The target is a protein-tyrosine-phosphatase from Bacteroidota, possibly a single domain of the full protein. The site spans helices, strands and loops, with hydrophobic patches bordered by acidic side chains.

Target sequence: MKILMVCLGNICRSPLAEGIMQHLSDEQGLNWTVDSAGTGSWHVGEGPDKRSVRAARNHGIDISKQVCRQFKTKDFDRFDHIFVMDKNNLSDVLNMARDDDDAQKVKLLLGDKVVPDPYYDDNQFEPVFELIEGGCKDIIKELKNLTQPSPKERT

Starting nanobody (VHH): QVQLQESGGGLVQAGGSLRLSCAASGFPIWFYVMGWYRQAPGKEREFVAWILNPDFTKYADSVKGRFTISRDNAKNTVYLQMNSLKPEDTAVYYCARRINLGGRSYYYWGQGTQVTVSS

Predicted structure:
Amino acid sequence: MKILMVCLGNICRSPLAEGIMQHLSDEQGLNWTVDSAGTGSWHVGEGPDKRSVRAARNHGIDISKQVCRQFKTKDFDRFDHIFVMDKNNLSDVLNMARDDDDAQKVKLLLGDKVVPDPYYDDNQFEPVFELIEGGCKDIIKELKNLTQPSPKERT
Amino acid sequence: QVQLQESGGGLVQAGGSLRLSCAASGFPIWFYVMGWYRQAPGKEREFVAWILNPDFTKYADSVKGRFTISRDNAKNTVYLQMNSLKPEDTAVYYCARRINLGGRSYYYWGQGTQVTVSS
């Protein structure tokens, strides 16, 4: 399973989502590949925001070695699922989709809710971590179900 | 266990409206492409509408401007609002969950609900 996490800058939210999902995959022995990217380019080549690094570390997850990169159209070919943090991320990624097959890979991490951008508020990093963790746990549960298809499902 | 339960079908005069509901259980609808399909007697099942994300929907040409698909994730329910109904809309309407795995689409079908539009 190949999973991509996407936010605007790839320094606050999507690095947390990458770290959390990779950690959950490793804990469950799933051997999934998790990566992250940003829809913007301002932080390309930078590491995650130190406040995100601290929030993840407080939960036993090390994201400090991640490197910010920009989302590219060929990421639709590289990943099975693409999870975005908010509606602006969703619009930006869907505008790059080449067809319905690309577009079907893209979902909000929290379904009908968004992960708020914590960049301007130091107090939001721990709540954002918890929101993302909850979303990742729900997603991993559903993705594990896809490896055991129902007898009634058909092409 | 996955279940899809359609309701809201019935008999209606041409020009009328109906709202179909698809209550899902055993999975969260937001994770999947949810859709409506229909099958008239002696015809192949055809696409009507699907919803992928809160603001991303697609419609068959024959229903554009008359039908609206929506969802309520809190109730785990998908809706099809059908306005300006025509006799040609008469069919069994199926709710479906779609997933893409390895480049293939897999469908889980509901039982269907009959819509009959009289002139």

The structures and binding effects here are computed, and none has been tested experimentally. Numbering runs sequentially along each chain rather than following an antibody scheme.

## Mutant 1

Y32W+R97G+Y107F+Y108E changes residues that make several polar contacts. Binder Tyr32 hydrogen-bonds to target Glu142 and lies against Leu146. Along the target's tail, binder Arg97 pairs with Glu153, Tyr107 bonds backbone to backbone with Arg154, and Tyr108 rests on Lys152.

Scoring this mutant suggests poorer binding, so the starting sequence remains the working design. Trp32 keeps only target Leu146, Phe107 touches Arg154 without the backbone bond, and Gly97 and Glu108 offer little contact. The lost polar bonds are a plausible cause, though no edit is isolated.

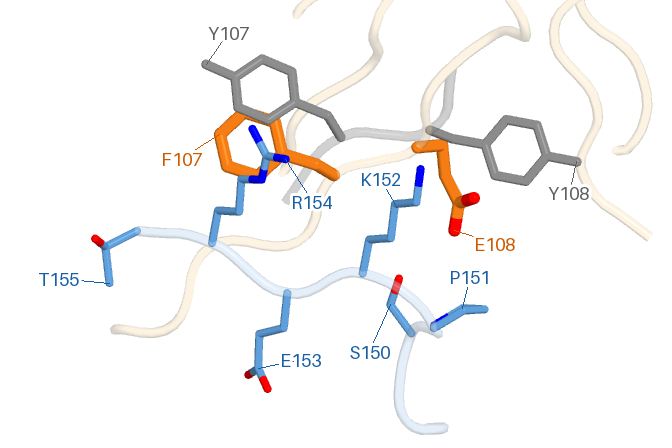
Y107F+Y108E beside target Ser150 through Thr155, with old side chains in gray, new ones in orange and target residues in blue. Dashes in these pictures mark polar contacts in a single prediction; the text counts only contacts that most of the models share.

## Mutant 2

In L52I+Y108F, the original leucine touches target Gln104 and the tyrosine touches Lys152. The predicted outcome is no real change in binding, and neither edit is kept. Ile52 adds target Ala103, while Phe108 moves to Glu153. These conservative swaps probably exchange contacts of similar value.

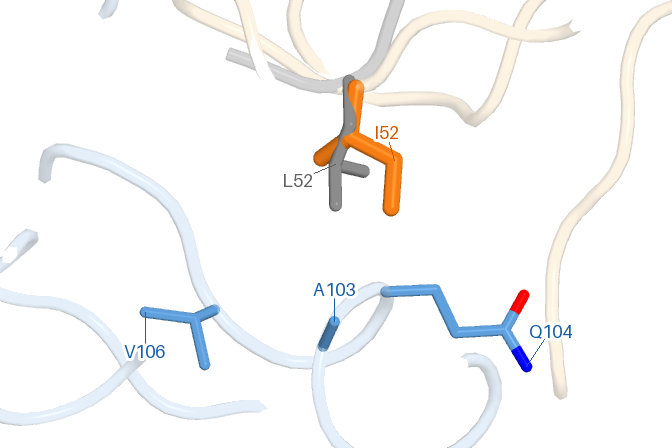
L52I with target Ala103, Gln104 and Val106.

## Mutant 3

Y32E+K58R+I99Y+Y108N replaces the tyrosine bonded to target Glu142, the lysine paired with Asp100, the isoleucine on Leu146 and the tyrosine on Lys152.

The nanobody is now expected to bind far less readily, and the edits are dropped. The model finds no reliable placement, so there are no new contacts to read. Repulsion between binder Glu32 and target Glu142 is one suspect.

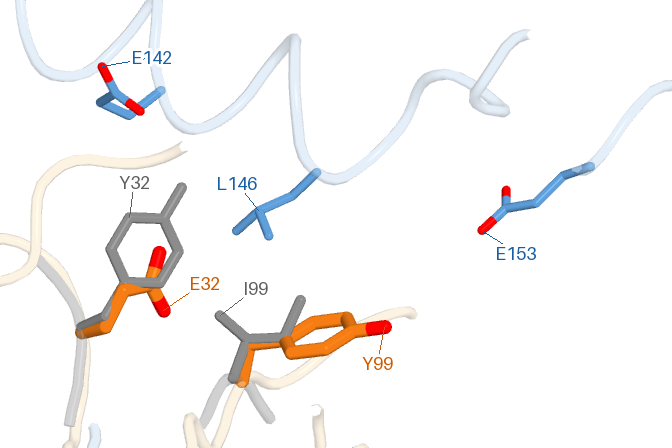
I99Y+Y32E with target Glu142, Leu146 and Glu153.

## Mutant 4

Before L52F+F56R+S105E+Y106T, binder Leu52 contacts target Gln104, and Phe56 lies on Leu94 and Ala103. Binder Ser105 grazes the target's tail, where Tyr106 meets Thr155.

This variant's predicted affinity probably rises above the working design's, and all four edits carry forward. Phe52 covers target Ala103 and Gln104, and Arg56 retains Ala103. Thr106 has no stable partner, and Glu105 sits near the like charge of target Asp101. The larger ring at 52, or a positive charge near the acidic rim, may outweigh those drawbacks.

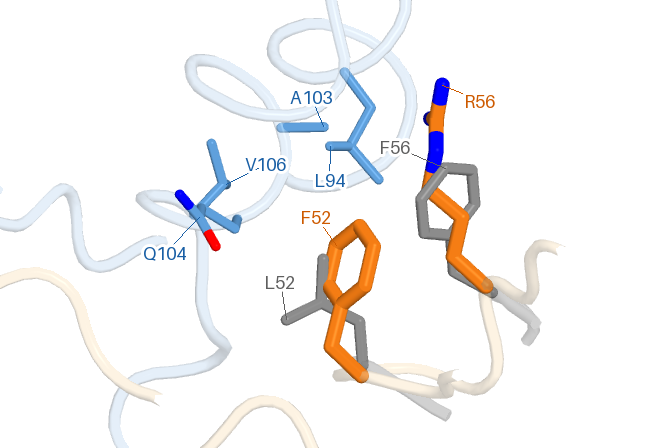
L52F+F56R with target Leu94, Ala103, Gln104 and Val106.

## Mutant 5

F31M+D55L alters CDR1 and CDR2. Binder Phe31 sits among target Phe83, Lys107, Ile139, Glu142 and Leu143, whereas binder Asp55 has no lasting contact.

Modeled binding is enhanced, making this the working design. Met31 occupies the same pocket without touching Lys107, and Leu55 reaches target Leu90 and Ser91. Binder Arg71 also gains a salt bridge to target Asp112. A flexible pocket residue and added hydrophobic coverage could both help, but their contributions cannot be separated.

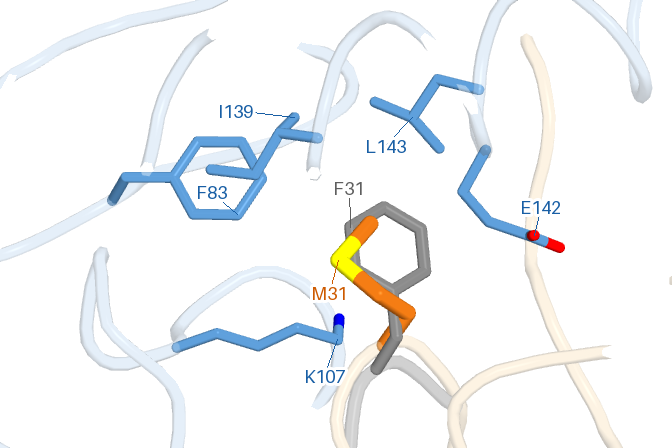
F31M among target Phe83, Lys107, Ile139, Glu142 and Leu143.

## Mutant 6

I99V+R104L shortens an isoleucine now resting on target His81 and replaces an arginine with no regular partner. Scoring suggests unchanged binding, so the working design stays. Neither new residue holds a target contact, which implies that the touch on His81 is worth little.

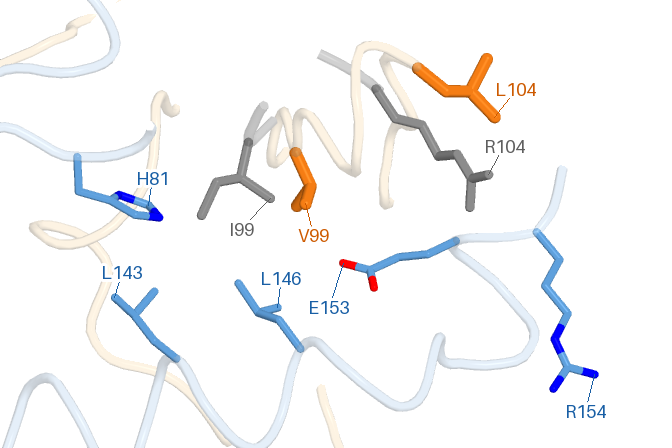
I99V+R104L with target His81, Leu143, Leu146, Glu153 and Arg154.

## Mutant 7

With L101I+Y107F, the outgoing leucine touches target Leu146, and the tyrosine no longer engages the target consistently. The computed outcome is essentially the same binding, and the pair is left behind. Ile101 adds target Met1 and Asp80, while Phe107 remains unengaged. The extra contacts may be too peripheral to matter.

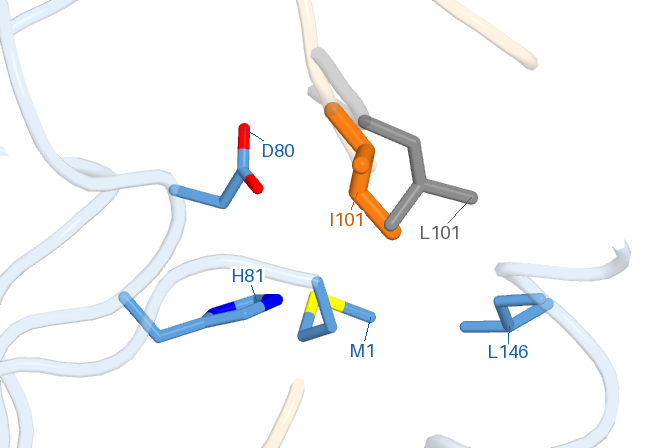
L101I with target Met1, Asp80, His81 and Leu146.

## Mutant 8

M31W changes only the methionine lodged among target Phe83, Ile139, Glu142 and Leu143. With it, the nanobody is predicted to bind much less readily, so Met31 stays.

Trp31 reaches target Lys107 but loses Leu143. Binder Trp30 also leaves Ile139, and binder Asn53 loses its bond to the backbone of target Val106. The rigid indole is probably too bulky to settle into this pocket without disturbing other contacts.

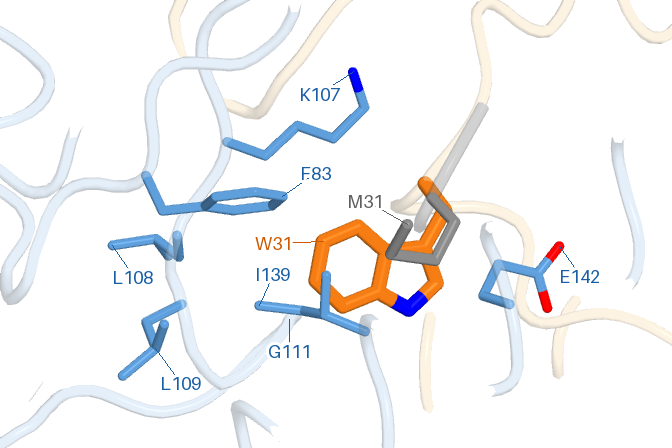
M31W with target Phe83, Lys107, Ile139 and Glu142.

## Mutant 9

R56V+T106N replaces an arginine that touches target Ala103 and bonds to the Leu94 backbone, plus a threonine that brushes Glu153. The variant's modeled affinity probably stays level with the working design's, and it is not adopted. Val56 and its neighbor Leu55 both meet target Leu94, while Asn106 finds no stable contact. Hydrophobic packing may offset the lost hydrogen bond.

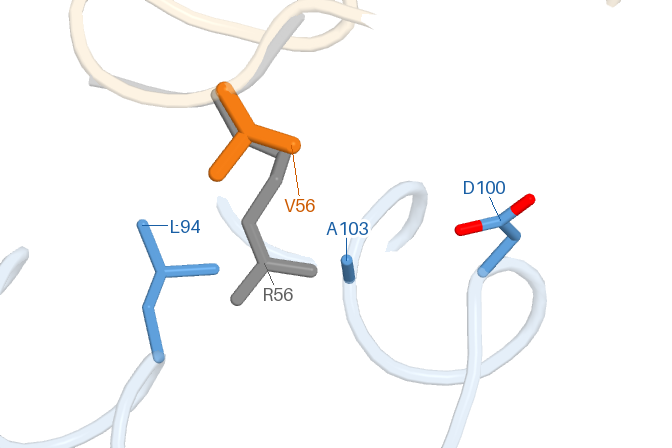
R56V with target Leu94, Asp100 and Ala103.

## Mutant 10

V33W+N53D+L101D+Y107R spans all three CDRs. The valine touches target Gln104, the asparagine contacts Leu90 and bonds to the Val106 backbone, the leucine meets Leu146, and the tyrosine has no firm partner.

Predicted binding is sharply diminished, and the set is discarded. The nanobody shifts, pulling its Met31 off target Phe83. Trp33 still touches Gln104, but Asp53 only skims Leu90, and Asp101 and Arg107 of the binder hold no contact. Bulk at 33 or new acids beside the target's leucines could be responsible.

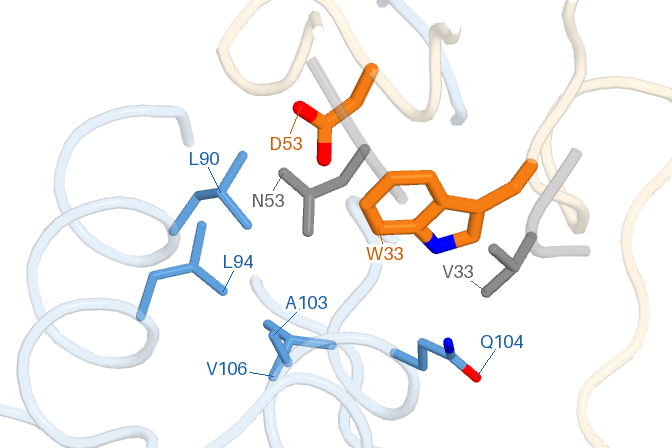
N53D+V33W with target Leu90, Leu94, Ala103, Gln104 and Val106.

## Mutant 11

G26K+R97L replaces a glycine that just reaches target Glu142 and an arginine now lacking a consistent target contact. Scoring points to far poorer binding, so both edits are dropped.

Neither new side chain engages the target, though binder Arg71 and Asn73 lose their bonds to target Asp112. Contacts at the edited sites do not explain so large a loss. Glycine's backbone freedom or Arg97's support of the loops may matter.

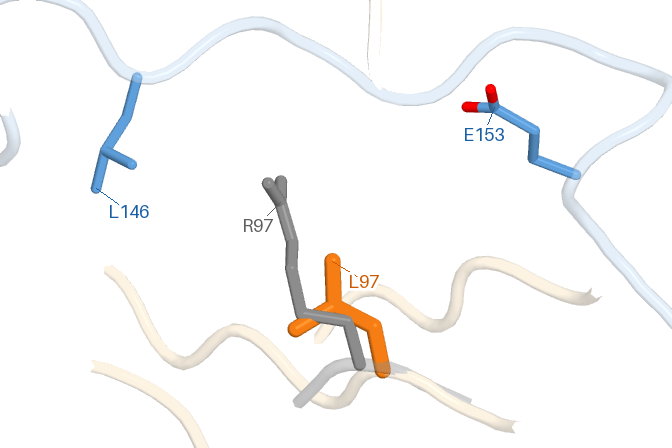
R97L with target Leu146 and Glu153.

## Mutant 12

In P28L+I99L, the proline starts against target Glu142 and the isoleucine against His81. The predicted outcome is a gain in binding, and both edits join the working design.

Leu28 keeps the Glu142 contact and adds a hydrogen bond through its own backbone, plausibly using the amide hydrogen that proline lacks. Leu99 moves to target Leu146, and binder Arg56 and Asn100 gain bonds to target Asp100 and Gln104, respectively. Either edit could contribute.

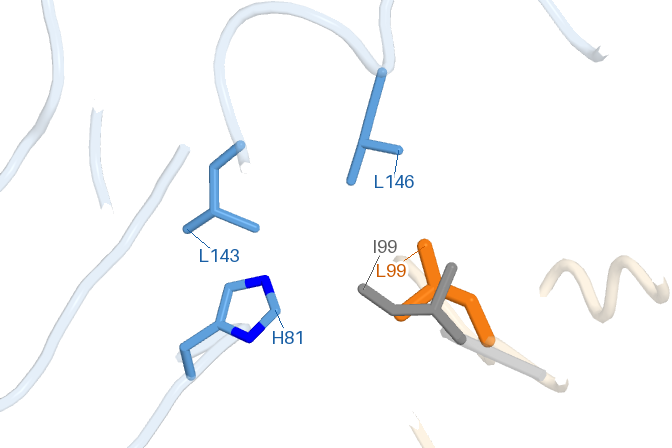
I99L with target His81, Leu143 and Leu146.

## Mutant 13

R98Y replaces an arginine that forms a salt bridge with target Asp101. The nanobody is now predicted to bind more readily, and the edit is kept.

Tyr98 hardly touches Asp101, and binder Trp30 and Leu99 lose some packing, so the contacts do not account for the gain. Perhaps tyrosine suits the CDR3 conformation better, or costs less to remove from water.

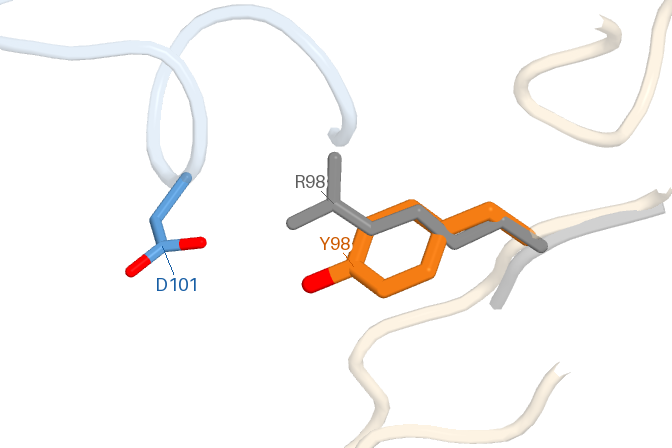
R98Y beside target Asp101.

## Mutant 14

L28Y+V33T changes the leucine bonded to target Glu142 and the valine resting on Gln104. This variant's computed affinity probably falls below the working design's, so neither edit stays.

Tyr28 preserves the backbone bond and adds target Asp138, but Thr33 nearly loses Gln104, and binder Arg56 gives up its salt bridge to Asp100. Weaker packing from the polar threonine is a reasonable but unconfirmed explanation.

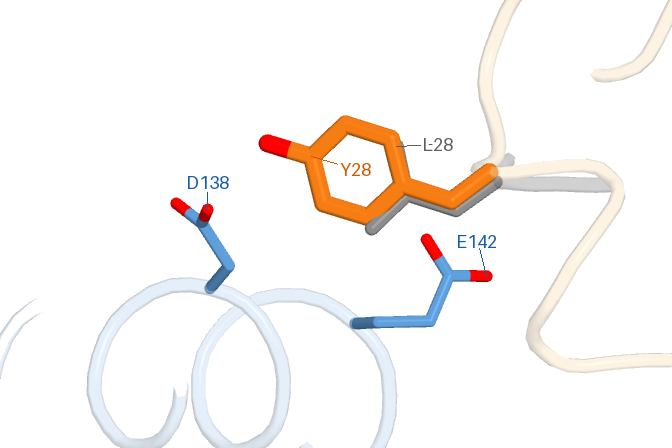
L28Y with target Asp138 and Glu142.

## Mutant 15

N53V+Y107N replaces an asparagine lying against target Leu90 and a tyrosine without a settled contact. Modeled binding is greatly diminished, and the working design stands.

Val53 still meets Leu90, and Asn107 stays unengaged. However, binder Pro54 leaves target Leu108, and binder Asn100 loses its bonds to target Asp101 and Gln104. A branched valine may distort a CDR2 turn that suits asparagine, or the edit at 107 may unsettle CDR3.

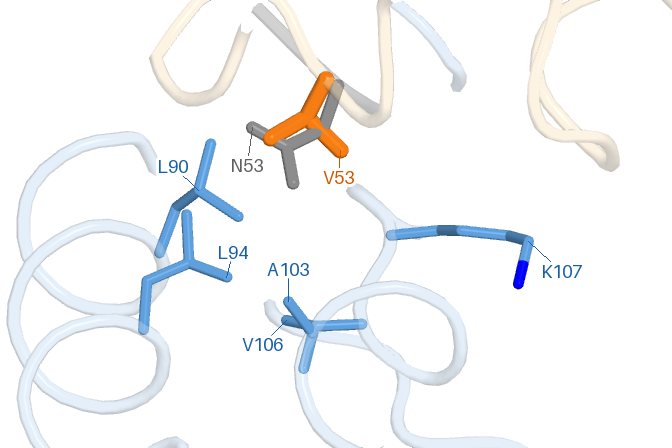
N53V with target Leu90, Leu94, Ala103, Val106 and Lys107.

## The resulting design

The best design is mutant 13, carrying P28L+F31M+L52F+D55L+F56R+R98Y+I99L+S105E+Y106T. It is predicted to bind far better than the start, with a confidently modeled interface.

Final sequence: QVQLQESGGGLVQAGGSLRLSCAASGFLIWMYVMGWYRQAPGKEREFVAWIFNPLRTKYADSVKGRFTISRDNAKNTVYLQMNSLKPEDTAVYYCARYLNLGGRETYYWGQGTQVTVSS

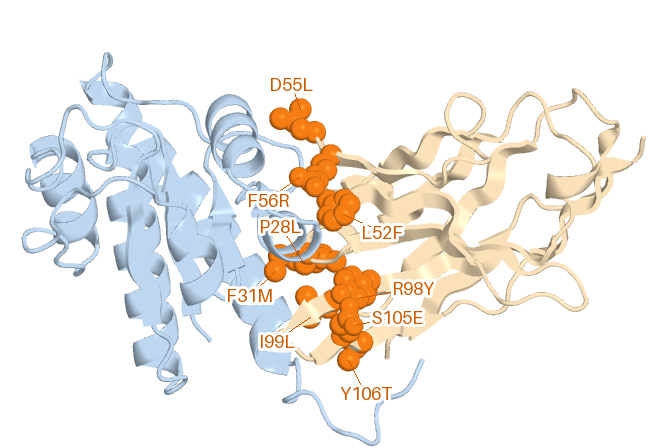
The whole final complex, with the target in pale blue, the binder in pale orange and side chains that differ from the start as orange spheres.

## What this target wants

In CDR1, the predictions favor a flexible hydrophobic residue such as Met31 for the target's Phe83, Ile139 and Leu143 pocket, with binder Trp30 packing alongside. Target Glu142 takes hydrogen bonds from binder Tyr32 and the backbone of Leu28, while the small, nonpolar Val33 suits target Gln104.

In CDR2, they favor Phe52 over target Ala103 and Gln104, Asn53 and Leu55 beside Leu90, and Pro54 on Leu108. Positive Lys58 and Arg56 face target Asp100, although valine appears tolerable at 56. In CDR3, tyrosine is preferred to arginine at 98, and Asn100 supplies hydrogen bonds to target Asp101 and Gln104.

The clearest thing to avoid is tryptophan at 31. Combined edits also argue, less directly, against replacing binder Gly26, Tyr32, Val33, Asn53 or Arg97. Extra peripheral contacts alone do not reliably improve predicted binding, and residues with little target contact may still be needed to hold the loops in shape.